# Side-chain edits at a nanobody interface with Spaetzle 3

The nanobody covered a patch of strands and loops on the Spaetzle domain of Drosophila melanogaster protein spaetzle 3. Much of this surface was hydrophobic, but it also offered exposed backbone groups, an arginine and an aspartate. All structures were computer models, and every effect on binding was predicted by evaluating them, with nothing measured.

Target sequence: ACESKIEIVTPYWASNSAGKIRAIVNTQHFEQAIHQEVCSNTQTPRCEGECGCEQKYKWHRLLAYDPDNDCKGIFMDWFLFPSCCVCRC

Starting nanobody: QVQLQESGGGLVQAGGSLRLSCAASGSTITEYLIGWYRQAPGKEREFVAAIYLGDLTFYRDSVKGRFTISRDNAKNTVYLQMNSLKPEDTAVYYCAAEEIEARSDDRYWGQGTQVTVSS

Computed backbone of the complex, before any changes:
């Protein structure tokens, strides 16, 4: 019902569950790629009127660090990325 | 849940070496991101080194080339080999564990082992 684009991204930074900016660990031999699905349109012929295409998200646990505080080191954190596109009325 | 016990600290002359051990019980260390942290009197606890899946290692810049983190899965133990020690490396060293595949952000700490480097 809703069109979407499936893509692979390797994020350099993201906001965690508390809204803090984290750098995402990616090296020559270790990349944290995310498969995401992003809504293409807010409505389609099969999802219109009182209905709309709603972007859904899911949590990903990634290896990260705090670019503003090197004392914290390397840690796991939670980040939201687009997961699917559903028609909601 | 994992329990951690550090050992191997002590007094050493500048330029010397020590090997710290972090023995784990209650869980297998391969399920964790394991790190070493240190805290000198009056200072914030700071990251030293970590070991992740596939023996991927990370180091604080000031210890890179001098310290080596490693693990022995059969002994369920993580090591920190500290070479070319300097007085500024003096601190209580803590081992910490964080589950890789967990729904919580719980971090588990050992009790610490003192490292003192004299000039």
């Amino acid at each position: 019902a809703c069109e979407s684009k499936i893509e692979i991204v390797t994020p350099y930074w993201a906001s965690n569950s508390a809204g803090k900016i984290r750098a995402i660990v990616n090296t020559q031999h270790f990349e944290q790629a995310i498969h995401q699905e992003v809504c293409s349109n807010t409505q389609t012929p099969r999802c219109e009127g009182e209905c709309g295409c709603e972007q859904k998200y899911k949590w990903h646990r990634l290896l990260a660090y705090d670019p503003d505080n090197d004392c914290k080191g390397i840690f796991m954190d939670w980040f939201l990325f687009p997961s699917c596109c559903v028609c909601r009325c | 849940q994992v329990q951690l016990q550090e050992s191997g600290g002590g007094l050493v002359q500048a330029g010397g070496s020590l090997r710290l051990s972090c023995a784990a019980s209650g869980s297998t260390i391969t399920e964790y991101l394991i790190g070493w942290y240190r805290q000198a009197p009056g200072k914030e606890r700071e990251f030293v080194a970590a070991i992740y899946l596939g023996d991927l290692t990370f180091y604080r810049d000031s210890v890179k080339g001098r310290f080596t983190i490693s693990r022995d899965n059969a002994k369920n133990t993580v090591y920190l080999q500290m070479n070319s020690l300097k007085p500024e490396d003096t601190a209580v060293y803590y081992c910490a564990a964080e589950e890789i595949e967990a729904r919580s952000d719980d971090r588990y700490w050992g009790q610490g082992t003192q490292v003192t480097v004299s000039s």

Numbering is sequential along each chain and follows no antibody scheme. In the starting complex, binder L33 in CDR1 and Y52, L56 and F58 in CDR2 covered a hydrophobic patch formed by target V25, F30, L63, I74, F75 and M76. Binder framework residues Y37, E46 and F47 met target C71 to G73, while CDR3 made polar contacts with target R61, M76 and W78. Each step below edited the running best and was compared with it.

## CDR2 position 58 and the CDR3 loop

Step 1, F58→W + R103→L, left predicted affinity about the same. Binder W58 lay against target V25, L63 and I74, as the phenylalanine had, which suggested room for a larger aromatic ring but no evident benefit from it. Binder R103 had only grazed target W78, and leucine made no consistent contact. The starting design remained the running best.

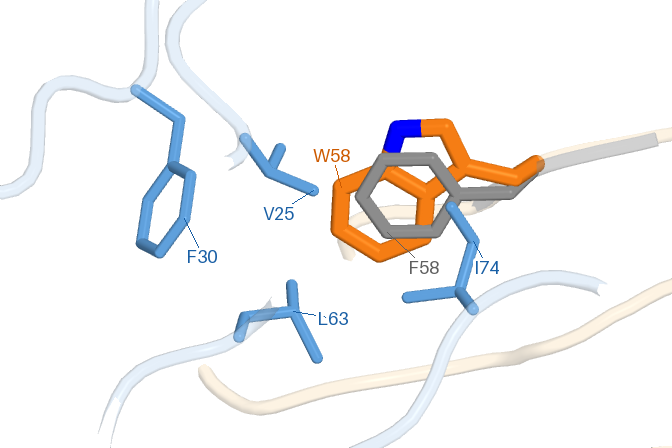
The F58→W edit, with the old side chain in gray, the new one in orange and target V25, F30, L63 and I74 in blue. In every panel, a dashed line is a polar contact in that particular model; the discussion ignores those that don't recur across predictions.

In step 2, F58→D + D105→M, predicted affinity fell sharply. The binder could no longer be placed reliably, so only the old contacts could be interpreted. Aspartate put a charge where binder F58 had covered hydrophobic side chains, and methionine could not reproduce the salt bridge from binder D105 to target R61 or readily replace its hydrogen bond to W78. Either edit could have been responsible, and both were discarded.

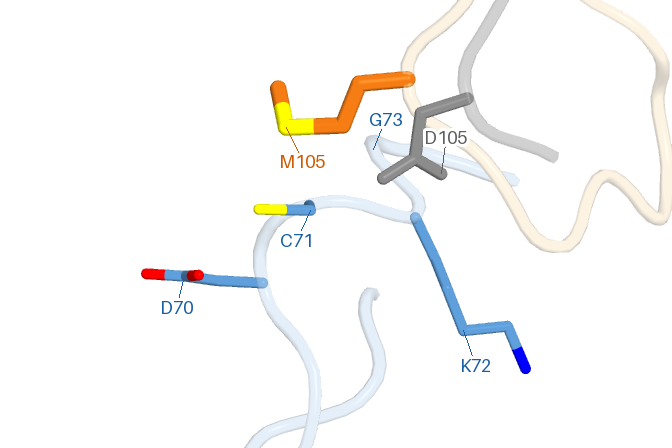
The D105→M edit, with the old binder laid onto the new pose, shown with target D70, C71, K72 and G73.

Step 3 introduced A102→G + R103→P and was predicted to strengthen binding slightly. Before and after, binder position 102 only brushed target R61 and W78, and position 103 only brushed W78. Elsewhere, binder D105 no longer sat close to the like charge of target D77. Glycine and proline may have eased that repulsion by reshaping the loop, although their own contacts did not explain the gain. Both edits were carried forward.

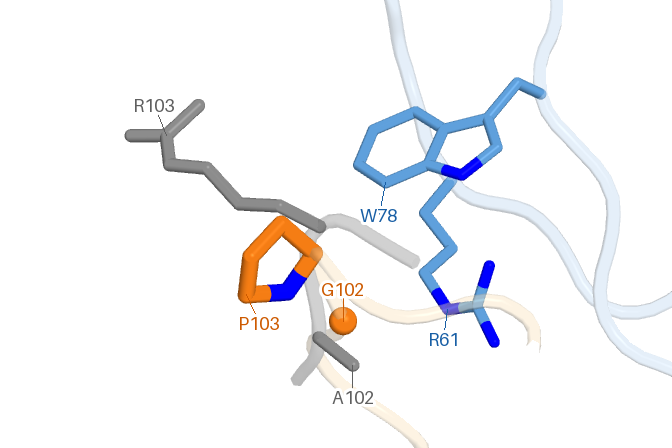
The A102→G + R103→P edits beside target R61 and W78.

With E98→I + S104→Q in step 4, predicted affinity was far lower. Binder E98 had formed a salt bridge with target R61, rested against M76 and hydrogen-bonded to the M76 backbone, whereas binder S104 had hardly reached R61. An isoleucine side chain can make neither polar interaction, which offered a plausible cause. However, the variant had no dependable modelled position, and the glutamine may also have contributed. Neither edit was kept.

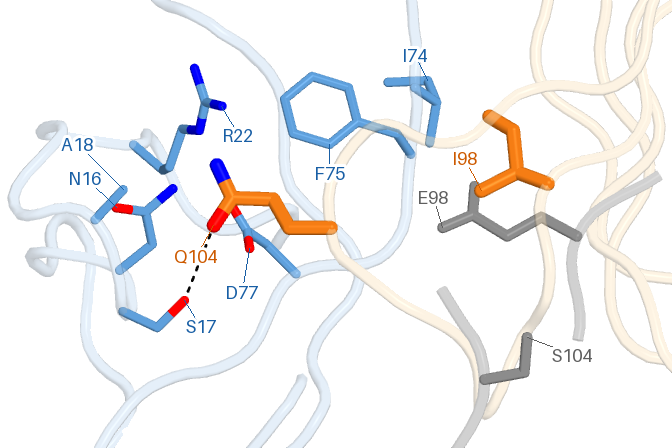
The E98→I + S104→Q edits, shown with target N16, S17, A18, R22, I74, F75 and D77.

Step 5, E98→Q + D105→N, was predicted to stabilize the complex. Exchanging both acids for amides removed their salt bridges to target R61 but preserved their shape and capacity for hydrogen bonding. Binder Q98 kept the bond to the target M76 backbone and lay against F75 and M76. Binder N105 gave up the bond to target W78 and bonded to both R61 and D77.

An amide can both donate and accept hydrogen bonds, so it may have suited this mixed-charge surface better than a carboxylate. Other contacts also appeared: binder A50 met target I74, the binder P103 backbone bonded to target W78, and binder R107 bonded to the target K72 backbone. The pair entered the running best, with the share of each edit unresolved.

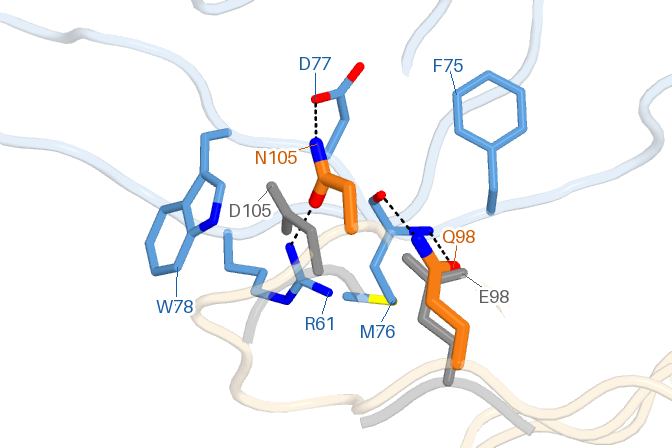
The E98→Q + D105→N edits among target R61, F75, M76, D77 and W78.

## The hydrophobic patch and its margins

Predicted affinity rose slightly in step 6, with Y52→F + R107→W. Binder F52 touched target F30, L63 and M76, as tyrosine had in the running best, so the hydroxyl appeared dispensable. At binder position 107, the hydrogen bond to the target K72 backbone gave way to packing against F75, while binder L33 lost contact with target M76. Greater burial of nonpolar surface may have accounted for the small gain. Both edits were retained.

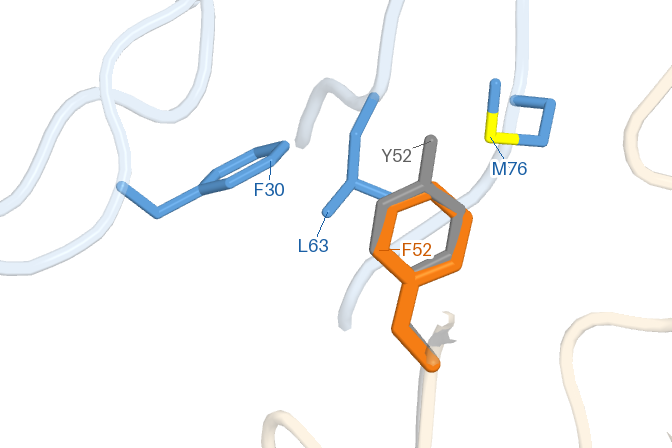
The Y52→F edit beside target F30, L63 and M76.

Step 7, F58→M + P103→M, was predicted to weaken binding. Binder M58 reached only target I74, losing the contacts that the ring had made with V25 and L63. Binder M103 preserved the backbone hydrogen bond to target W78, and binder Y37 and F47 gained packing around target C71 and K72. Reduced coverage at position 58 was the most visible explanation, although removing proline may also have loosened CDR3. The running best was unchanged.

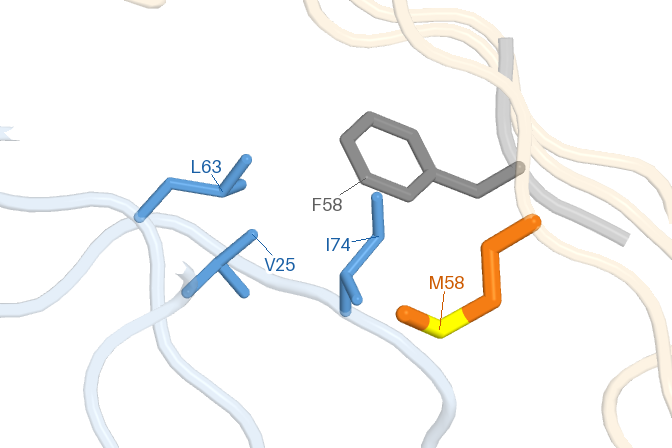
The F58→M edit with target V25, L63 and I74.

F52→Y + L56→I, in step 8, made no appreciable difference to predicted affinity. Binder Y52 kept the contacts with target F30, L63 and M76, and binder I56 rested on F30 as leucine had. Binder L33 regained target M76 but lost I74. Either aromatic residue therefore seemed acceptable at position 52. This hinted that W107 had supplied the gain in step 6, although the accompanying edit at position 56 prevented a clean comparison. The pair was not adopted.

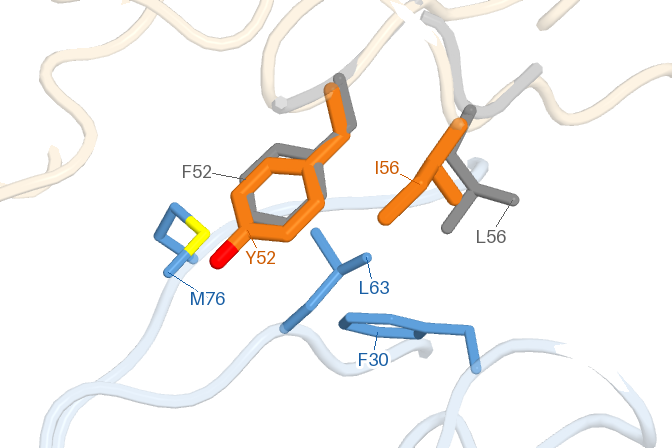
The F52→Y + L56→I edits with target F30, L63 and M76.

Step 9 combined L56→A + E101→Q, and predicted affinity was slightly lower. The short side chain of binder A56 scarcely reached target F30, against which leucine had packed. Binder position 101 stayed at the fringe of target R61 and W78. New contacts from binder F58 to target F30 and from binder Y37 to target K72 may have partly offset the lost packing. Both edits were dropped.

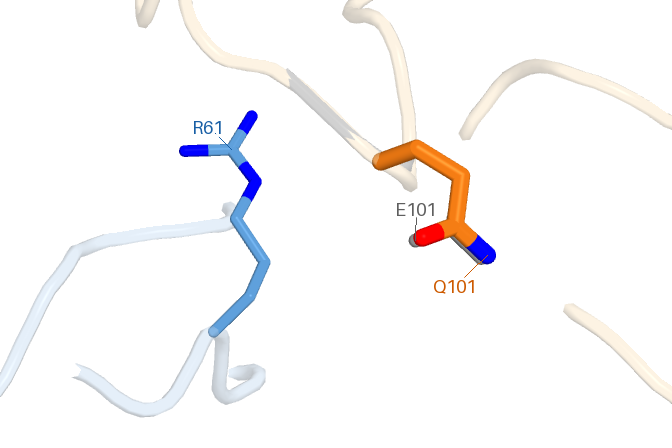
The E101→Q edit near target R61.

After F52→L + L56→I in step 10, predicted affinity fell. Binder L52 retained target F30 but lost L63 and M76, and binder L33 also parted from L63. Binder I56 still met F30, and binder Y37 and F47 gained contacts with target K72 and I74, respectively. Because the step 8 variant also carried I56 and differed only in having tyrosine at 52, the decline pointed to L52. An aromatic ring probably spanned this part of the patch better than a branched aliphatic chain. The edits were not kept.

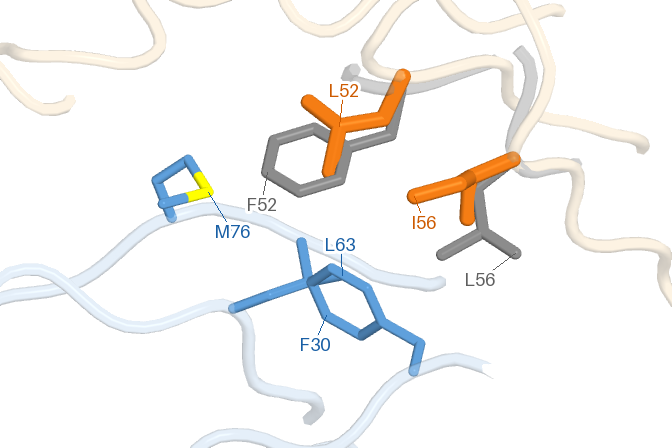
The F52→L + L56→I edits beside target F30, L63 and M76.

## CDR3 and CDR1 along the target strands

Step 11, L56→I + N105→D, was predicted to destabilize the complex. Binder I56 again maintained contact with target F30. Binder D105 exchanged the asparagine's hydrogen bonds to target R61 and D77 for a salt bridge with R61, bringing its negative charge close to D77. Binder L33 also lost target L63. Charge repulsion and reduced packing were both possible causes, and the running best stayed as it was.

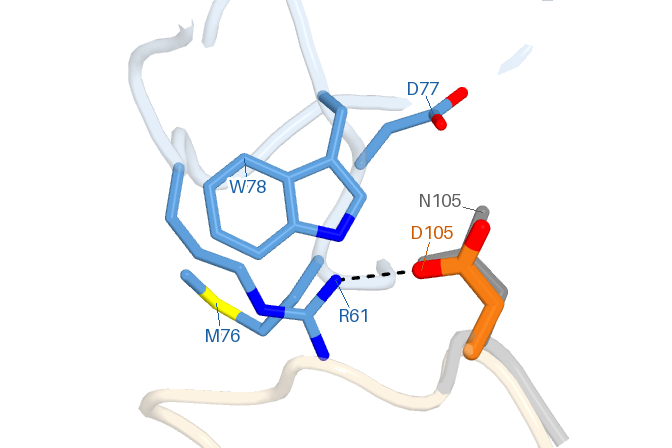
The N105→D edit among target R61, M76, D77 and W78.

In step 12, Q98→Y + I100→N lowered predicted affinity greatly. Binder Q98 had packed against target M76 and bonded to its backbone, while the backbone of binder I100 had bonded to target R61. No trustworthy arrangement emerged for the variant. As in step 4, position 98 had lost the shape shared by glutamate and glutamine, and tyrosine may have been too bulky, but an effect of N100 could not be excluded. Neither edit was carried forward.

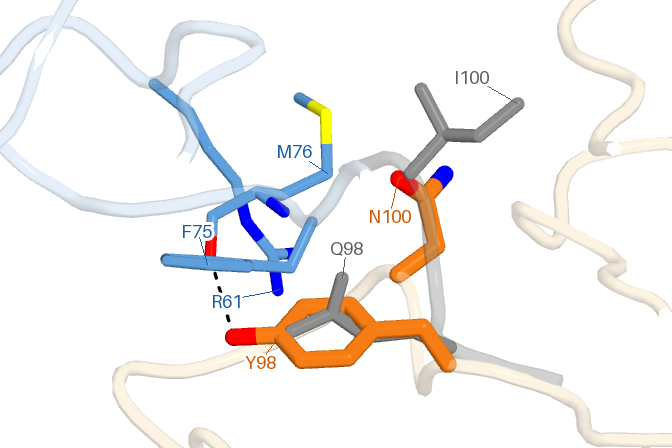
The Q98→Y + I100→N edits with target R61, F75 and M76.

Step 13, L33→W + L56→M, was predicted to weaken binding severely. Binder L33 had sat among target L63, I74 and F75, and binder L56 against target F30. The new complex was too uncertain for its contacts to be read. Since position 56 had accepted other side chains without such a collapse, crowding by tryptophan at 33 was the likelier cause, though it was not tested alone. The pair was rejected.

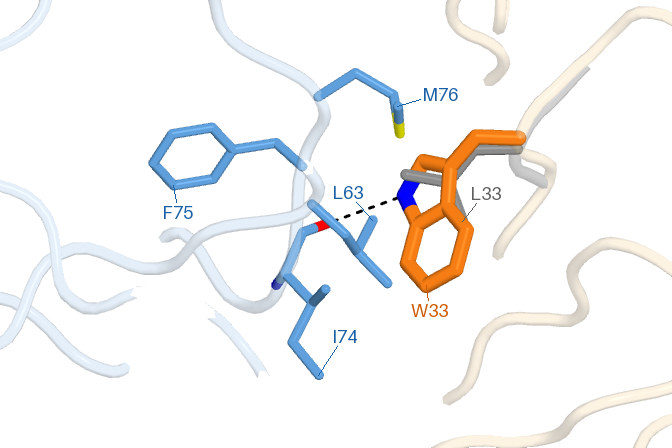
The L33→W edit with target L63, I74, F75 and M76.

With I34→T + N105→D in step 14, predicted affinity was essentially unchanged. Neither residue at binder position 34 made a persistent contact with the target. Binder D105 again traded the amide's hydrogen bonds for a salt bridge to target R61 and a close approach to D77, this time without the net penalty seen in step 11. The contacts at 105 did not explain the difference, so any cost of aspartate appeared small or dependent on the accompanying edit. The edits were not retained.

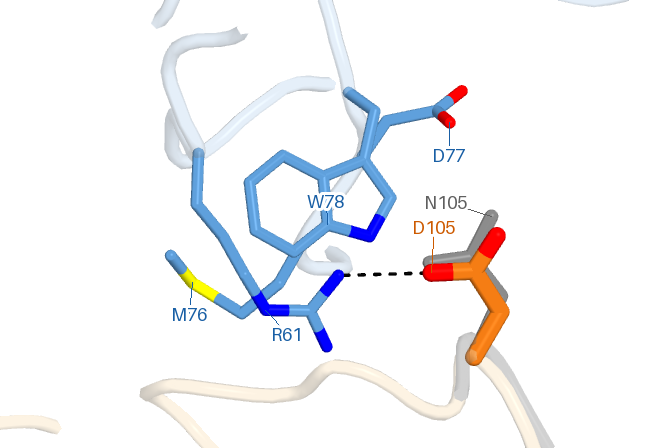
The N105→D edit beside target R61, M76, D77 and W78.

## The interface as a whole

The best design overall came from step 6 and carried Y52→F + E98→Q + A102→G + R103→P + D105→N + R107→W. Its predicted affinity was far higher than that of the starting nanobody, and its interface was modelled with confidence.

Final nanobody: QVQLQESGGGLVQAGGSLRLSCAASGSTITEYLIGWYRQAPGKEREFVAAIFLGDLTFYRDSVKGRFTISRDNAKNTVYLQMNSLKPEDTAVYYCAAQEIEGPSNDWYWGQGTQVTVSS

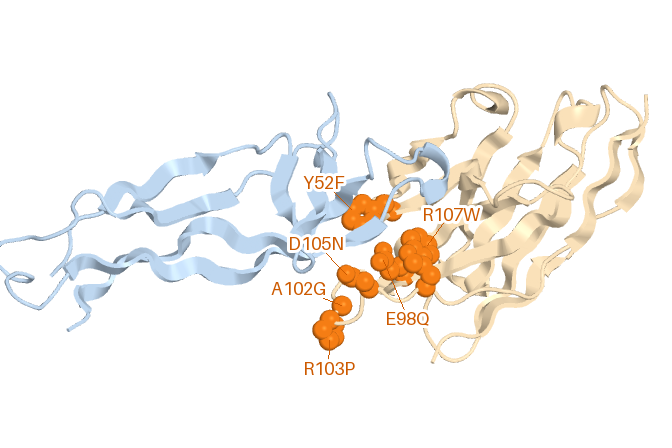
The whole final complex, with the target in pale blue, the binder in pale orange and the side chains that differ from the start as orange spheres.

The predictions favored broad coverage of the target's hydrophobic patch. This meant leucine at binder position 33 against target L63, I74 and F75, an aromatic ring at 52 across F30, L63 and M76, and another at 58 across V25, L63 and I74. A leucine-sized side chain at binder position 56 covered target F30, and tryptophan at 107 added packing on F75. Binder Y37, E46 and F47 held target C71 to G73 in the final model, but no alternatives were tried there.

Around target R61, M76 and D77, the predictions favored a pair of neutral amides: binder Q98, bonding to the M76 backbone, and binder N105, bonding to both charged residues, although the preference over aspartate at 105 was not consistent. Glycine and proline at binder positions 102 and 103 were mildly favored together. The changes to avoid, mostly inferred from paired edits, were a much larger residue at binder position 33, loss of the ring at 52 or 58, a charge at 58, truncation at 56, and a branched or aromatic side chain at 98.